# Exploring a nanobody's interface with a Streptomyces hydrolase

The target is an alpha/beta fold hydrolase from Streptomyces, possibly a single domain of it: MSELSISTGAGVFDAMVSGPPEGRPVLLLHGFPQTGLVWQRQVAALAARGYRVVAPDQRGYSAGARPQRPEDYRIGLLVDDVVAITEELGWPEFDLVGHDW

The starting binder is a 119-residue nanobody: QVQLVESGGGLVQAGGSLRLSCAASGITIYDSLLGWYRQAPGKERELVAGILVKGDRTYYADSVKGRFTISRDNAKNTVYLQMNSLKPEDTAVYYCAAIRIGGGSKLYWGQGTQVTVSS

In silico complex, binder last:
């Protein structure tokens, strides 16, 4: 299990990543305010089954400056963020797993 | 097969209003990330509005805040974009986009509907 920074047009997401690079891609998204750490057991189980698993930190962006106002925090991920993350990862198709959305 | 069909575009004078619809089949909008994009000639496609899965939370680009409203009707499996106080710079092809939650997800696009705002 390792960490990855994913650059997008909206900012940088820190993420846990595990599993073989060529494994079936899985993006794990949790409801706000959560970190990817809540997925630790699921990441390990999926990686052991050969999936390539990425679990982004969803408490806010980790790029330099933190947003100053509550309405500037991103709560969950929008379509554009998922597109940007999966494009950066090279994933034209993927399994998308969400919780508490 | 997943299909998104936009409608409601047209020609309108500045200051006017239009309501776009996106009828979905093959996916359930309740279980999808949803958005409206637009692309003007010679420009990159931009996200103008989005709805988070299952939630009432919405996103709007700064250029449309206060003027555009995204909404959905789960019973009709349809997403809407109410566009008020239209400006010539809103002229673009508008696309509905969706990503299904679950296995085998990818980005789905509609065919687009033209919106033209004259001064």
């Amino acid at each position: 299990m390792s960490e990855l920074s994913i650059s997008t047009g909206a900012g940088v997401f820190d993420a846990m990543v595990s599993g073989p690079p060529e494994g079936r891609p899985v993006l794990l998204l949790h409801g706000f305010p959560q970190t990817g750490l809540v997925w630790q057991r699921q990441v390990a189980a999926l990686a052991a089954r050969g999936y390539r698993v990425v679990a982004p930190d969803q408490r806010g962006y980790s790029a330099g400056a933190r947003p100053q106002r509550p309405e500037d925090y991103r709560i969950g991920l929008l379509v554009d963020d998922v597109v940007a993350i999966t494009e950066e990862l090279g994933w034209p198709e993927f399994d998308l797993v969400g919780h508490d959305w | 097969q997943v299909q998104l069909v936009e409608s409601g575009g047209g020609l309108v004078q500045a200051g006017g209003s239009l309501r776009l619809s996106c009828a979905a089949s093959g996916i359930t909008i309740y279980d999808s990330l949803l958005g409206w994009y637009r692309q003007a000639p010679g420009k990159e496609r931009e996200l103008v509005a989005g709805i988070l899965v299952k939630g009432d939370r919405t996103y709007y680009a700064d250029s449309v805040k206060g003027r555009f409203t995204i909404s959905r009707d789960n019973a009709k499996n349809t997403v809407y974009l109410q566009m008020n106080s239209l400006k010539p710079e809103d002229t673009a092809v508008y696309y509905c986009a969706a990503i299904r939650i679950g296995g085998g997800s990818k980005l789905y696009w509609g065919q687009g509907t033209q919106v033209t705002v004259s001064s």

On the target, the site includes a helical stretch with hydrophobic I75, L78, V79, V82 and V83 alongside acidic D80 and E87. Nearby, E93 and F94 lead into a strand formed by D95 and L96, with W101 farther along. The nanobody's CDR1, CDR2 and framework meet the helix, while CDR3 hydrogen-bonds along the F94–L96 backbone. Numbering is sequential along each chain and follows no antibody scheme.

Every structure here, and every gain, loss or tie, is computed rather than measured.

## 1. What do L33Y and S105E do together?

This mutant ranks far worse than the starting design. Binder L33, in CDR1, originally rests against target V79 and W101, while S105, in CDR3, lies against target F94 and hydrogen-bonds to it backbone to backbone. The mutant has no reliably predicted placement. Extra bulk or a charge beside a hydrophobic surface could be responsible, but the pair does not separate them.

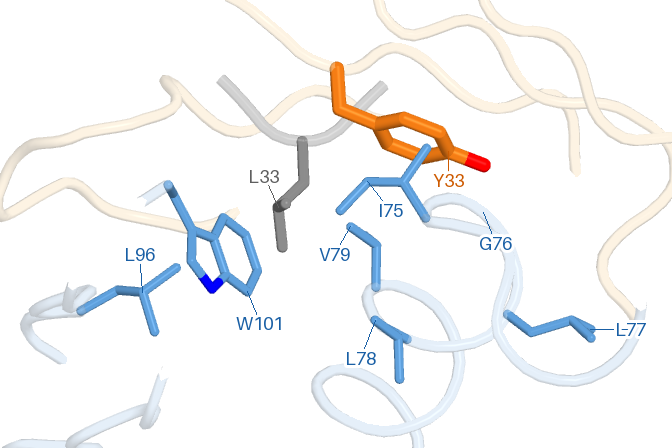
L33Y near target V79 and W101, with the old side chain gray, the new one orange and target residues blue. Throughout, dashed lines are the polar contacts of just the one model drawn; the text follows the consensus of the predictions, so the two can differ.

## 2. How does G35E fare in CDR1?

G35E is strongly disfavored by the calculation. Binder G35 makes no steady target contact, yet with glutamate there the model cannot settle on a binding position. Glycine may leave necessary room near target V79, and an added acid could also repel target D80.

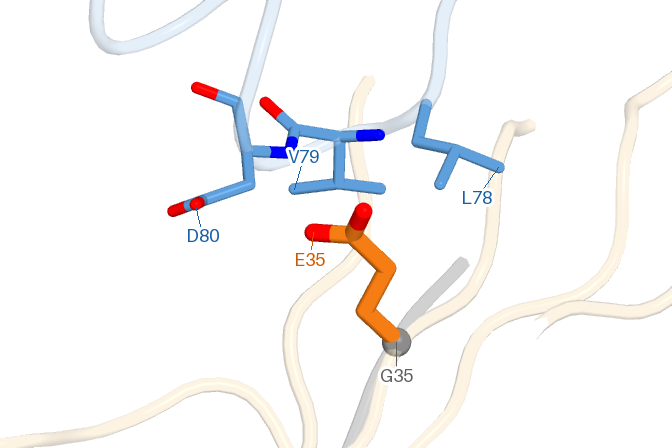
G35E laid onto the earlier design's pose, near target L78, V79 and D80.

## 3. What happens with G103P and G104R in CDR3?

The pair ranks better and becomes the best design so far. Binder R104 keeps the glycine's backbone hydrogen bond to target D95 and adds a salt bridge with target E93, as binder K106 loses its packing there. P103 only grazes target R24, F94 and D95. Charge pairing and a stiffer loop are both plausible contributors.

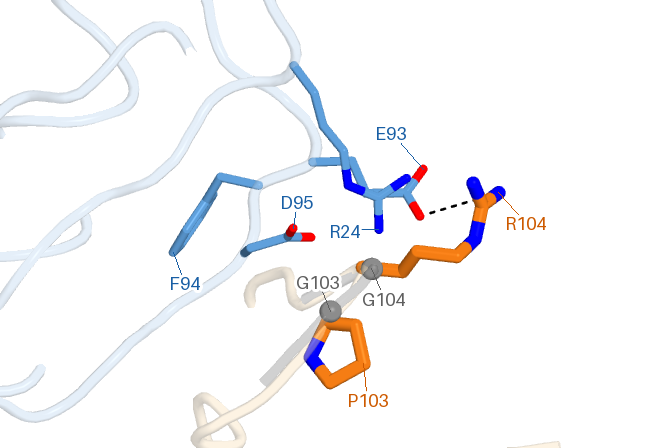
G103P and G104R beside target R24, E93, F94 and D95.

## 4. What about L34V with K106R?

The calculation favors this mutant, and both substitutions are carried forward. In CDR3, binder K106 only brushes target P92, E93 and F94, whereas arginine lies against E93 and forms a salt bridge, perhaps helped by its broad charged tip. In CDR1, binder residue 34 skims target V79 before and after. Binder R45 also gains a salt bridge with target E87, so the credit cannot go to one contact.

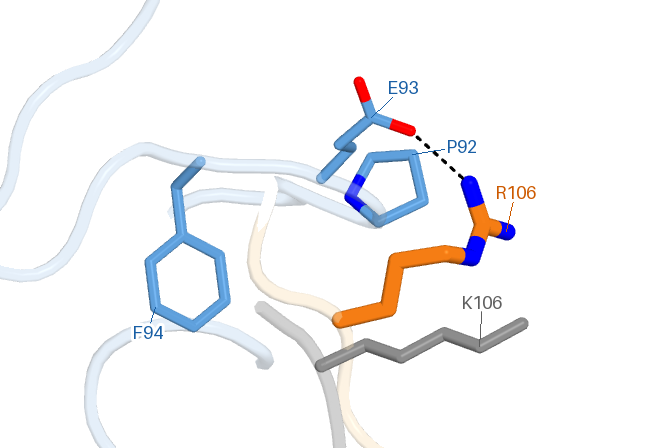
K106R beside target P92, E93 and F94.

## 5. Where do L52T and R106Y leave the design?

They rank far worse than the best design so far. In CDR2, binder L52 touches target I75 and W101, but the smaller, polar threonine reaches only I75. Binder Y106 lies against target P92 and E93 without the salt bridge. Either the lost hydrophobic contact or the lost charge could matter.

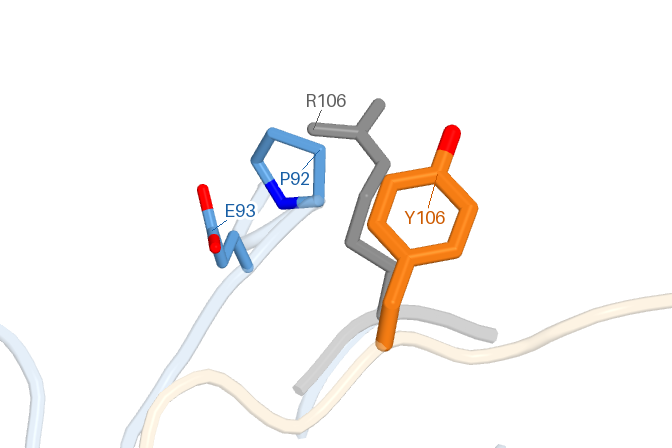
R106Y beside target P92 and E93.

## 6. What does R57P do in CDR2?

R57P ranks worse. Binder R57 rests on target I75 and hydrogen-bonds to the backbone of target W101. Proline keeps only the I75 contact, and binder Y59 loses touch with target R74. The missing hydrogen bond may contribute, as may proline's restriction of the loop.

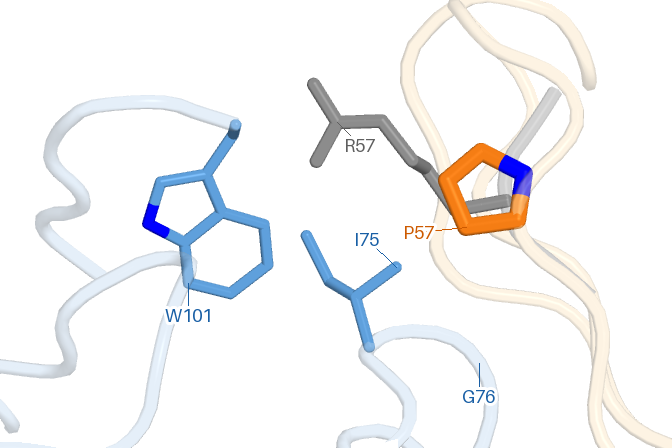
R57P near target I75, G76 and W101.

## 7. How does I99V change things?

I99V ranks better and joins the best design so far. In CDR3, binder I99 sits against target V82 and F94, and valine keeps both while adding target L96. Binder Y37 and W109 also gain contact with target V83. Removing one carbon may let the surfaces settle together more comfortably, even though some contacts disappear, including binder R57's hydrogen bond.

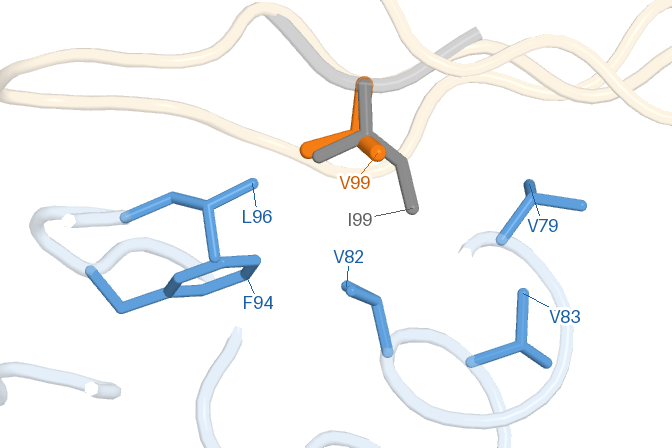
I99V among target V79, V82, V83, F94 and L96.

## 8. What follows from L33W?

The calculation strongly disfavors L33W. Binder L33 nestles against target L78, V79 and W101, while the tryptophan mutant yields no dependable arrangement of the complex. Both side chains are hydrophobic, so size and shape are the likelier problem, consistent with the earlier mutant containing L33Y.

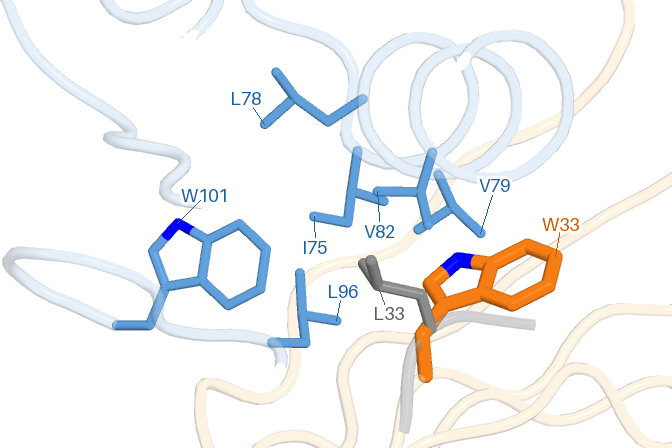
L33W near target L78, V79 and W101.

## 9. What is the effect of I51N in CDR2?

This mutant ranks worse. Binder I51 has only a glancing contact with target G76, and asparagine has no steady contact. That small difference hardly explains the result. Isoleucine may instead support the nanobody's own hydrophobic core, a role that suits asparagine poorly.

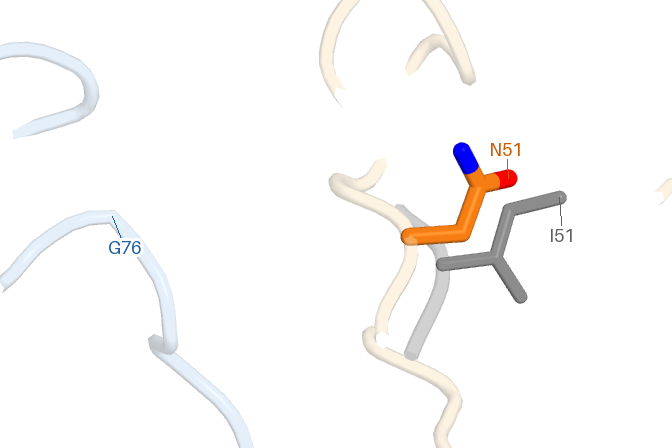
I51N near target G76.

## 10. How do L33F and R57V combine?

Together they are disfavored. Binder F33 keeps leucine's contacts with target L78, V79 and W101 and adds L96, while binder V57 still touches target I75. Binder Y37, however, loses target V83. A ring at position 33 might prop the surfaces apart, but R57V could also be responsible.

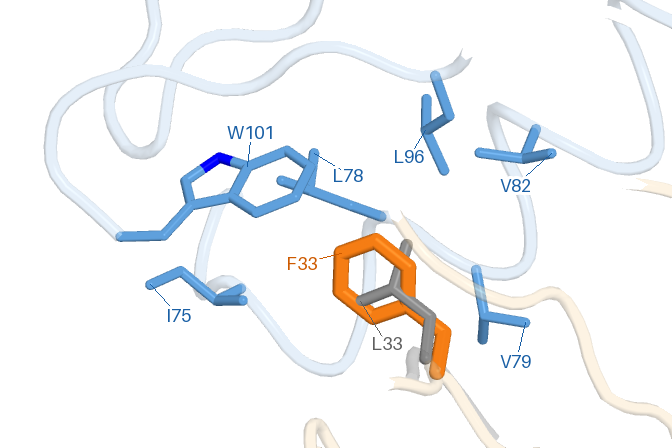
L33F among target L78, V79, L96 and W101.

## 11. What does S105G do to CDR3?

S105G ranks worse. The backbone hydrogen bond between binder residue 105 and target F94 survives, but neighboring binder R106 no longer nestles against target E93. Glycine's flexibility may leave this part of the loop less well organized.

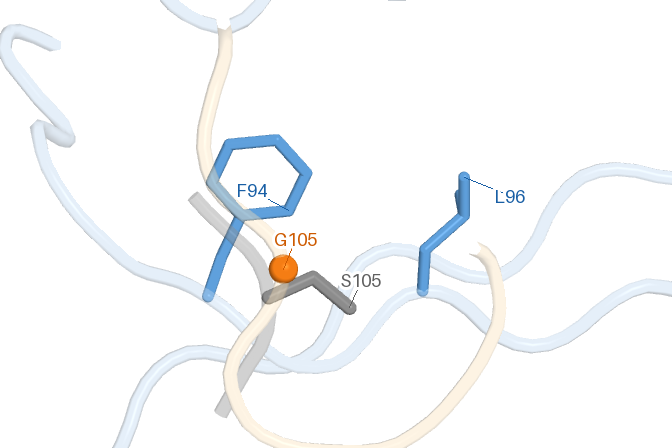
S105G beside target F94 and L96.

## 12. How does G50E fare in CDR2?

The calculation disfavors G50E. Binder G50 lightly touches target G76 and V79, whereas glutamate presses against G76 and L77 and hydrogen-bonds to the target backbone at L77, L78 and V79. Meanwhile, binder L52 and R57 both lose target I75. Making room for the side chain may cost more than its new bonds repay.

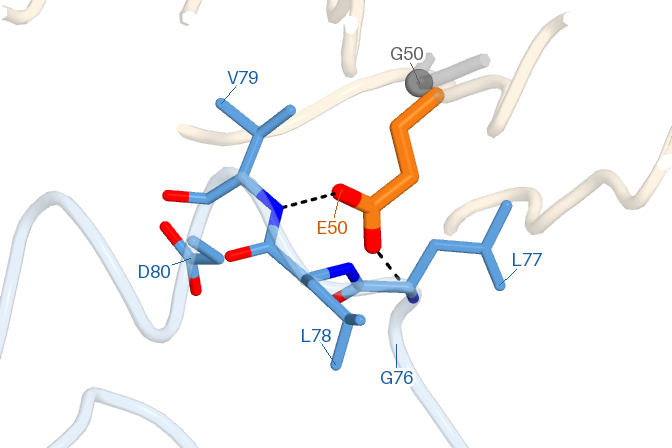
G50E beside target G76, L77, L78, V79 and D80.

## 13. What happens with S105F?

S105F ranks far worse. Serine's backbone pairs with target F94, but with phenylalanine the prediction offers no trustworthy docking of the binder. The ring may crowd the paired backbones. Taken with S105G, this suggests that the position suits a small side chain over a bulky one or none.

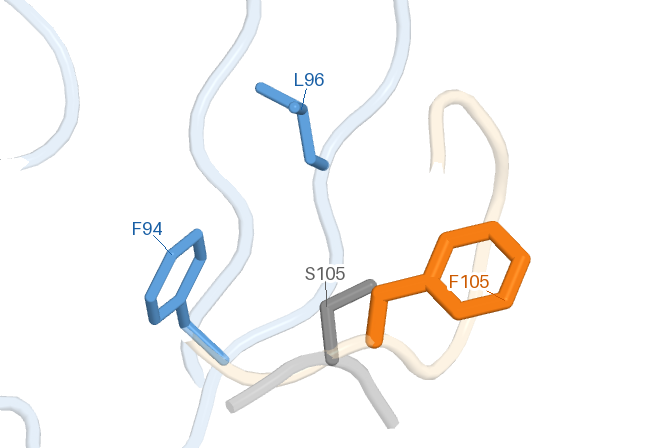
S105F near target F94 and L96.

## 14. What do Y59V and L107V do?

This mutant ranks about the same, and neither substitution is kept. In CDR2, binder Y59 lies against target E71, G76 and L77, while valine makes no steady contact. In CDR3, binder V107 preserves leucine's contact with target V83. The tyrosine's contacts may be dispensable, unless the two substitutions offset each other.

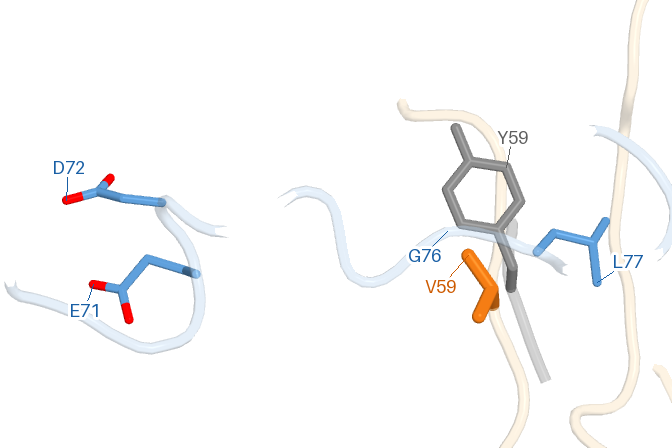
Y59V near target E71, D72, G76 and L77.

## 15. What comes of G50R with R106K?

The pair is strongly disfavored. Where glycine merely skimmed the target helix, binder R50 meets L78, V79 and D80 and forms a salt bridge with D80. Binder Y37 loses its hydrogen bond to that aspartate, and binder L33 loses target W101. Binder K106 still touches target E93, but without a salt bridge. Crowding at position 50 and weaker charge pairing at 106 could both contribute.

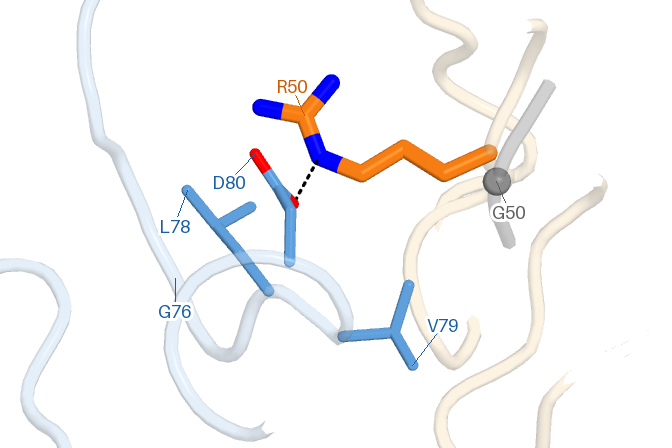
G50R beside target G76, L78, V79 and D80.

## 16. And G50R with R106Q?

This combination ranks far worse than the best design so far. No reliable complex emerges, so the new contacts cannot be read. Glutamine lacks the charge that paired binder R106 with target E93, and arginine again adds bulk at binder position 50. G50R is a reasonable suspect, though it is never tested alone.

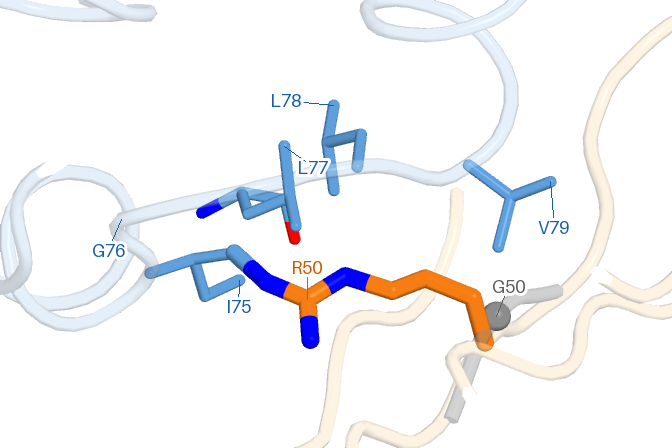
G50R near target I75, G76, L77, L78 and V79.

## What does this target want from a binder?

The best design overall is mutant 7, which carries L34V, I99V, G103P, G104R and K106R. It ranks far better than the start, and its predicted interface is moderately confident.

Its sequence is: QVQLVESGGGLVQAGGSLRLSCAASGITIYDSLVGWYRQAPGKERELVAGILVKGDRTYYADSVKGRFTISRDNAKNTVYLQMNSLKPEDTAVYYCAAVRIGPRSRLYWGQGTQVTVSS

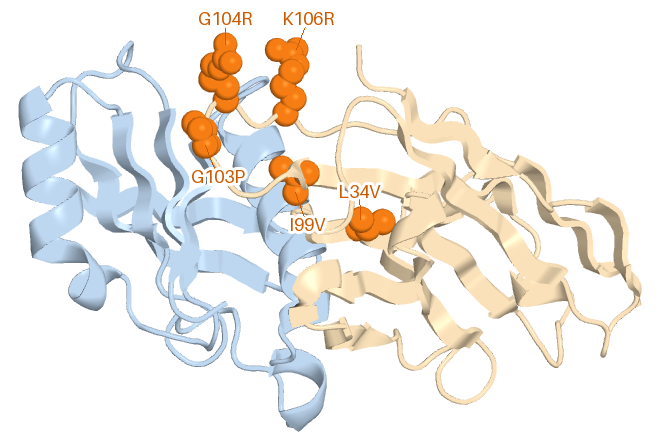
The whole final complex, with the target pale blue, the binder pale orange and side chains that differ from the start as orange spheres.

The predictions favor modestly sized hydrophobic side chains against the target's greasy surface. Binder L33 covers target L78, V79 and W101, binder L52 covers target I75 and W101, and binder V99 fits against target V82, F94 and L96. From the framework, Y37 hydrogen-bonds to target D80, R45 pairs with target E87, and W109 meets target V83, although these positions are never varied.

In CDR3, the favored arrangement keeps backbone hydrogen bonds from binder G102, R104 and S105 to target L96, D95 and F94, respectively. Arginines at binder positions 104 and 106 lie against acidic target E93, with R106 making the salt bridge in the final model. Both arrive with partner substitutions, so their individual worth is uncertain.

The calculation disfavors every mutant that puts an aromatic ring at binder position 33, adds a charged side chain at G35 or G50, or replaces I51, R57, S105 or R106. Against this target, the predictions favor a close fit with room left near the helix, and extra contacts alone do not ensure a better rank.